The starting design was a 76-residue minibinder against a c-type cytochrome from Alloalcanivorax marinus.

Target: MARALPDTLPALTADADTLDRGRDLYNDNCGICHGFSALGGGVVPDLRYLDEQGHQAFPAIVAGLYADKGMPSFAGDLSLEQVKAIHKYLIKRTGDLRRELQSAP

Starting binder: SPPTREYIKLHNRLKSLPMIRRKLVAMLKYKAHLLSKEGIAIIKMVLEKIRIYYPIFLAEKRALERKFPEVKKATQ

Backbone model:
């Protein structure tokens, strides 16, 4: 049973360089837990399915909002601009998945 | 170049994985009382993934160095 993607996503206003930087930052900092290229990793959430609240709280989540659930804080390691680039990459990945599912047989 | 680009990605990933490992180990050692049972299990699983993947990424980086020796200049 496929999980529901969010009905709405934040607007994606990013050039190719920002998306490339976000992809690299994601794979370097998030991928070991959340799956490289945002493809999921099992028991940790697949970030392509991040819901509206997760998008709104994304900087707080990266800064340690869910530390009790085992997600470390990156507040001292990633700048706000780096967190924004990761976030834009994830919005793109949800869009890619939506298009992929719409074209599946 | 595609080999140089891949080498830089591996180099950066091999730098970040020890940092992530150190954060997770510190959470288990010093903040276990703030973690749920599920959080502890996730941290241990991720530590195991780092243990498995780090040498694989290192081997890939070494293979690029052997095949394309010039890539080493990209990170010096």
């Amino acid at each position: 049973m496929a999980r529901a993607l969010p009905d709405t996503l934040p607007a994606l206003t990013a050039d190719a360089d920002t998306l490339d930087r976000g992809r690299d930052l994601y794979n370097d900092n998030c991928g070991i837990c959340h799956g490289f290229s945002a493809l999921g990793g099992g028991v940790v959430p697949d970030l392509r399915y991040l819901d509206e609240q997760g998008h709104q709280a994304f900087p707080a989540i990266v800064a340690g909002l869910y530390a009790d659930k085992g997600m470390p804080s990156f507040a001292g390691d990633l700048s706000l601009e780096q967190v924004k680039a990761i976030h834009k990459y994830l919005i793109k990945r949800t869009g890619d998945l939506r298009r992929e599912l719409q074209s599946a047989p | 170049s595609p080999p140089t680009r891949e080498y830089i990605k591996l180099h950066n990933r091999l730098k970040s994985l020890p940092m992530i490992r150190r954060k997770l180990v510190a959470m288990l050692k010093y903040k276990a009382h703030l973690l749920s049972k599920e959080g502890i299990a996730i941290i241990k699983m991720v530590l195991e993934k780092i243990r498995i993947y780090y040498p694989i990424f290192l081997a890939e980086k070494r293979a690029l160095e052997r095949k394309f020796p010039e890539v080493k200049k990209a990170t010096q």

The binder's first helix ran along target D28, I32, P72 and F74, with binder K23 forming a salt bridge to target D77. A connecting loop touched target D68, and the second helix covered target I32, C33, F36 and V43. All structures and binding effects here were computed, not measured.

## Round 1: position 49

With K to R at position 49, the binder was expected to hold the target more tightly than the starting design. The lysine had packed on target I32 and hydrogen-bonded to its backbone. Arginine kept both contacts and reached the backbones of target C33 and G41, probably because its broad guanidinium group can serve several carbonyls. This became the incumbent.

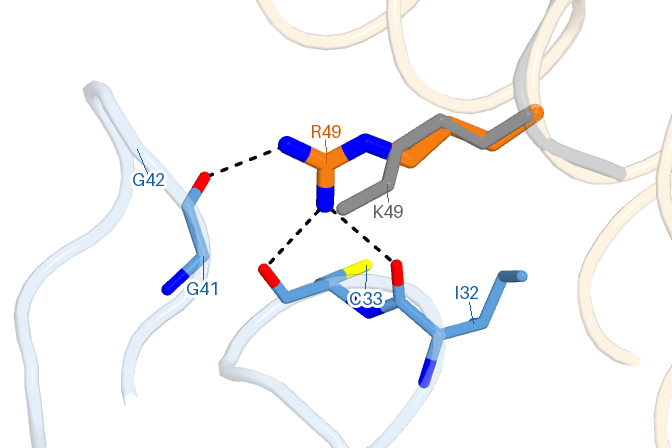
K to R at position 49 beside target I32, C33, G41 and G42, with the old side chain gray, the new orange and the target blue. The close-ups each come from a single predicted structure, whose polar contacts are dashed; a bond that most other predictions lack is treated as absent in the text.

## Round 2: position 9

After K to S at position 9, predicted binding paralleled the incumbent's. Serine removed a positive charge near target R23 and hydrogen-bonded to target D28. Binder S16, I20 and K23 each lost some packing, perhaps cancelling the benefit. The incumbent stayed.

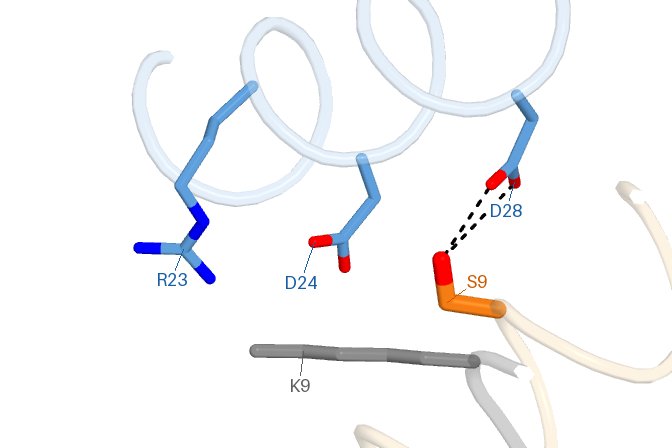
K to S at position 9, with target R23, D24 and D28.

## Round 3: positions 13, 20 and 35

The model suggested that R to G at position 13, I to Q at 20 and L to V at 35 together loosened binding greatly. The original residues had rested on target F36, on N29 and I32, and on D68, respectively. No reliable placement emerged, and the set was dropped. Helix destabilization by glycine or lost hydrophobic packing could have contributed.

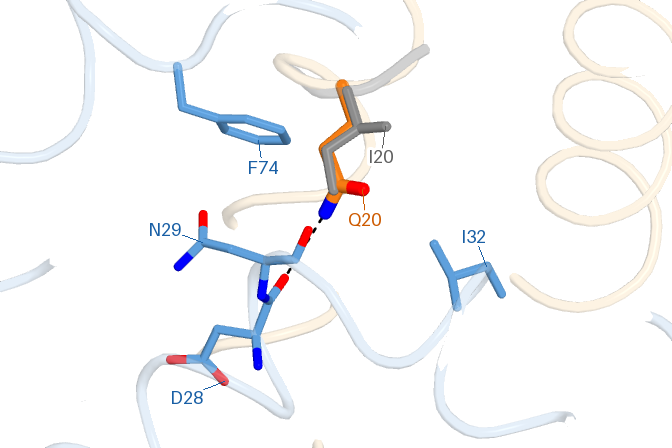
I to Q at position 20, with target D28, N29, I32 and F74.

## Round 4: positions 9, 13 and 23

A binder with K to D at position 9, R to H at 13 and K to N at 23 was predicted to bind far less avidly than the incumbent. It could not be positioned with confidence and was discarded. Binder K23 had packed on target P72 and F74 and bonded to S73 and D77. Short, neutral asparagine seemed a poor substitute, although its effect was not isolated.

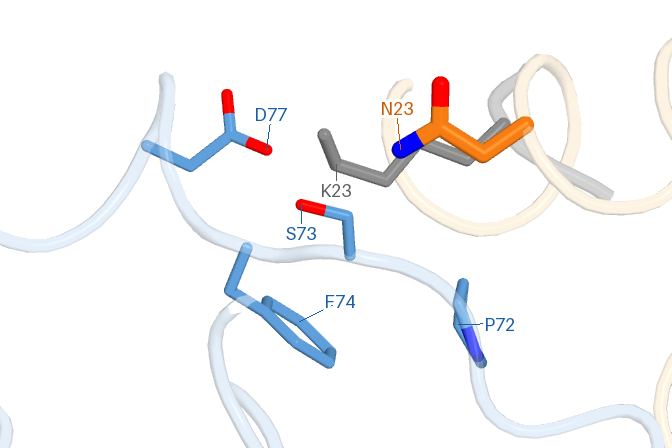
K to N at position 23, with target P72, S73, F74 and D77.

## Round 5: position 13

R to Y at position 13 made little difference to computed binding. Tyrosine preserved arginine's packing on target F36 and added target N27 and D28, so the extra contact apparently bought little. Arginine was retained.

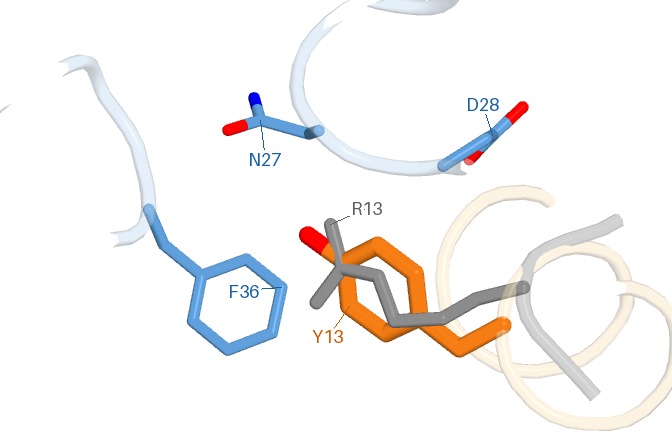
R to Y at position 13, with target N27, D28 and F36.

## Round 6: positions 9, 12 and 35

With K to Q at position 9, N to R at 12 and L to T at 35, predicted binding went up. Glutamine removed the like charge near target R23. Where asparagine had grazed target D28, arginine formed a salt bridge and also packed on target D24. Threonine, like leucine, rested on target D68, and binder M27 gained target M71. Better charge matching was a plausible cause, but the credit was shared, and all three mutations entered the incumbent.

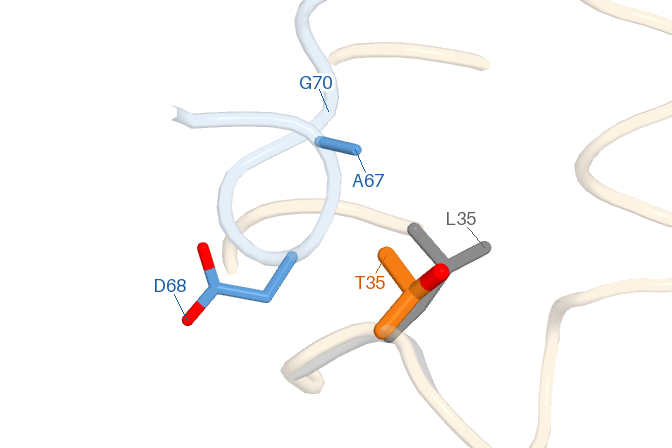
L to T at position 35, with target A67, D68 and G70.

## Round 7: positions 5, 35 and 49

Combining R to K at position 5, T to L at 35 and R to N at 49 was expected to weaken binding. Lysine sat near the like-charged target R23, and leucine packed on target D68 as threonine had. Asparagine lost arginine's backbone hydrogen bonds, plausibly for lack of reach. None was kept.

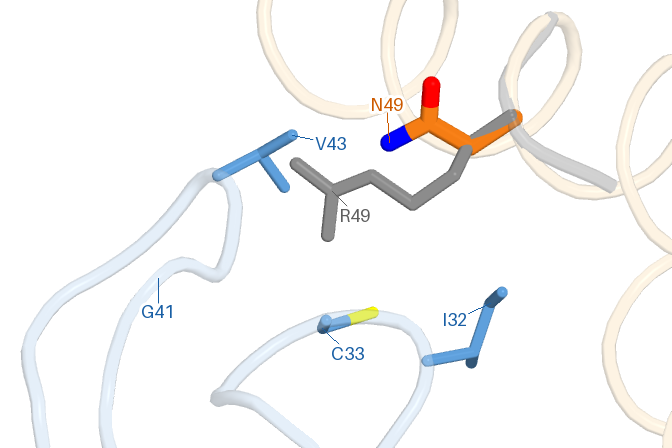
R to N at position 49, with target I32, C33, G41 and V43.

## Round 8: positions 27, 46 and 49

The variant with M to F at position 27, V to H at 46 and R to V at 49 fell far below the incumbent in predicted binding. Phenylalanine kept target A67 but lost methionine's contacts with G70, M71 and P72. Histidine touched target V44 as well as C33, while valine at 49 could offer no side-chain hydrogen bonds. The set was rejected, with no single cause established.

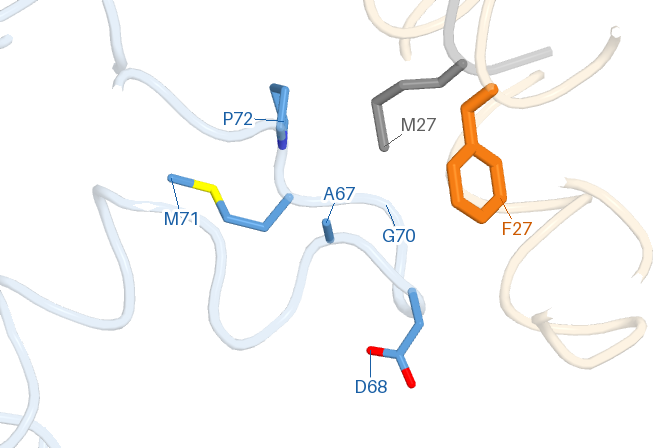
M to F at position 27, with target A67, D68, G70, M71 and P72.

## Round 9: position 55

The modeled complex indicated that P to A at position 55 tightened binding. Neither residue steadily touched the target, but binder R12 gained a salt bridge to target D24 and binder Y53 packed on target I32, while binder T35 eased off target D68. Proline disrupts helical hydrogen bonding, so alanine may have let the second helix sit better. It was carried forward.

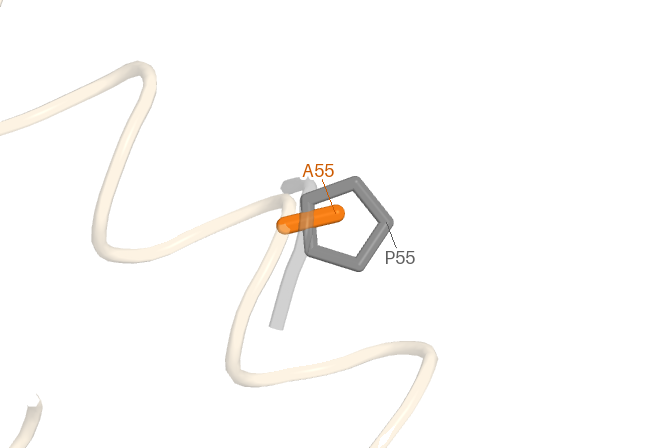
P to A at position 55, with no target residue near enough to draw.

## Round 10: position 39

With G to Y at position 39, the binder was predicted to bind less avidly than the incumbent. Glycine had only brushed target K69 and G70. Tyrosine packed on target K69, but binder S36 lost its hydrogen bonds to the target D68 backbone, suggesting that the ring displaced the loop in this setting. Glycine stayed.

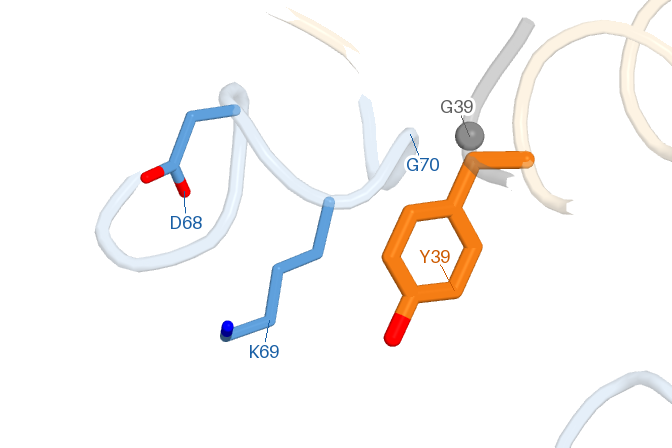
G to Y at position 39, with target D68, K69 and G70.

## Round 11: position 35

T to F at position 35 produced a large loss in computed binding. Threonine had made only light contact, whereas phenylalanine packed on target D68, K69 and G70. However, binder M27 lost target A67 and M71, and binder S36 lost its backbone-to-backbone bond with target D68. With these neighbors, the ring seemed to disturb more than it supplied, and it was not adopted.

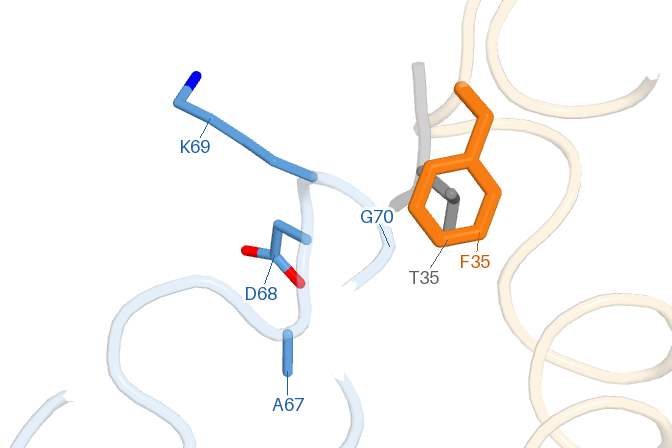
T to F at position 35, with target A67, D68, K69 and G70.

## Round 12: position 27

Predicted binding went down with M to K at position 27. Lysine hydrogen-bonded to the target A67 backbone and kept G70, but gave up M71 and P72. Together with round 8, this suggested a preference for a flexible, nonpolar side chain. Methionine remained.

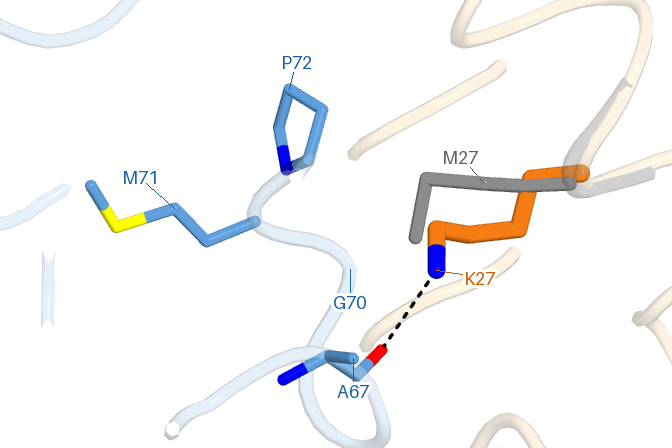
M to K at position 27, with target A67, G70, M71 and P72.

## Round 13: position 46

The variant with V to L at position 46 was expected to bind more weakly than the incumbent. Both residues packed on target C33, but binder I50 now lost target I32, even as binder T35 regained target D68. The longer side chain may have nudged the helix away. Valine was kept.

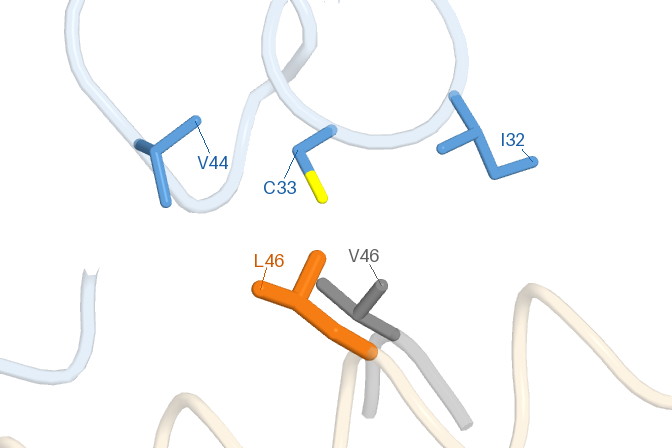
V to L at position 46, with target I32, C33 and V44.

## Round 14: position 24

With L to F at position 24, modeled binding underperformed the incumbent's. Phenylalanine kept leucine's contact with target P72 and reached target C33, but binder R49 lost its hydrogen bond to that cysteine's backbone. Crowding was a possible reason, and leucine stayed.

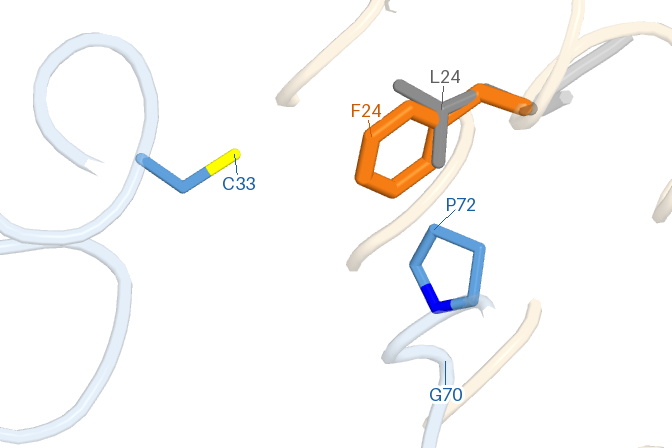
L to F at position 24, with target C33, G70 and P72.

## Round 15: position 34

The model suggested that L to N at position 34 left binding about the same. Both residues merely grazed target D68, consistent with a peripheral position. The incumbent was unchanged.

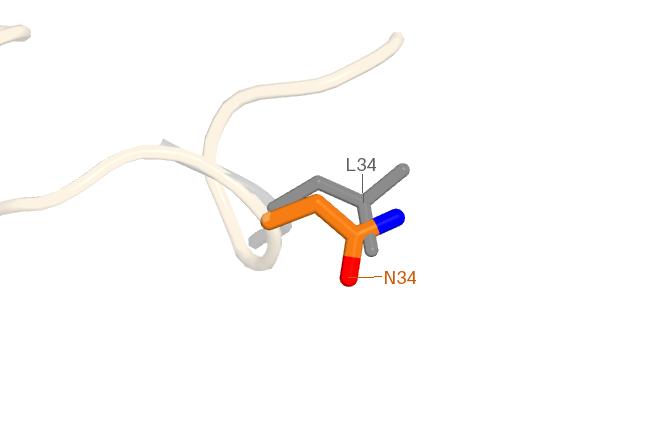
L to N at position 34, with no target residue near enough to draw.

## Round 16: positions 17, 35 and 39

A binder with L to Y at position 17, T to F at 35 and G to Y at 39 was predicted to bind more avidly than the incumbent. Y17 kept leucine's packing on target I32. F35 lay on target K69 and G70, and Y39 now packed on G70 and hydrogen-bonded to its backbone. Binder K31 gained a salt bridge to target D68, and binder L34 packed there too, while binder R13, S16 and L24 lost packing contacts.

F35 and Y39 had each been unfavorable alone, so the combination may have allowed a different fit against the target. The contribution of Y17 could not be separated, and all three were kept.

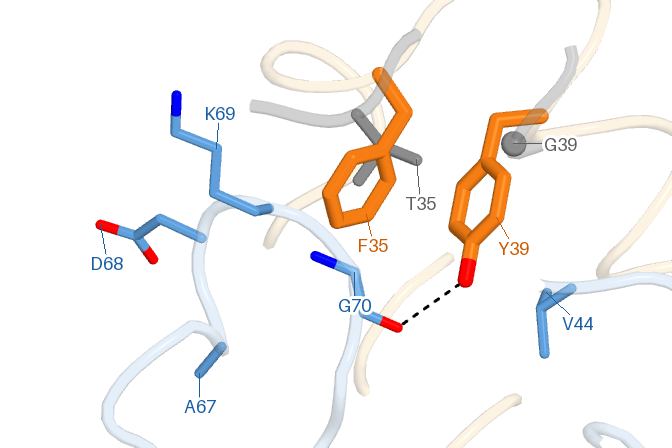
T to F at position 35 and G to Y at 39, with the old binder overlaid on the new pose beside target V44, A67, D68, K69 and G70.

## What the predictions favored

The round 16 design was the best overall, with a confidently modeled interface and predicted binding far above the start. It carried Q9, R12, Y17, F35, Y39, R49 and A55.

Final binder: SPPTREYIQLHRRLKSYPMIRRKLVAMLKYKAHLFSKEYIAIIKMVLERIRIYYAIFLAEKRALERKFPEVKKATQ

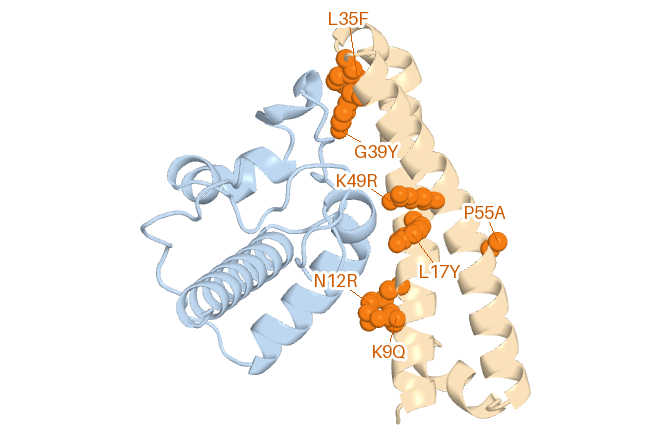
The final complex, with the target pale blue, the binder pale orange and side chains differing from the start as orange spheres.

The predictions favored positive side chains facing the target's acidic residues: binder R12 at D24 and D28, R13 at D28, K23 at D77 and K31 at D68. Target I32 was covered by hydrophobic and aromatic residues at binder positions 17, 20 and 53. Flexible methionine suited position 27, against target G70 and P72, and compact valine suited position 46, against target C33. Arginine was preferred at 49, although its backbone bonds were not among the final model's contacts. Alanine was preferred to proline at 55.

The predictions disfavored extra bulk at 24 or 46, a charge at 27 and, less certainly, short side chains at 23 or 49. Aromatic rings at 35 and 39, facing target K69 and G70, were favored only when introduced together and alongside Y17.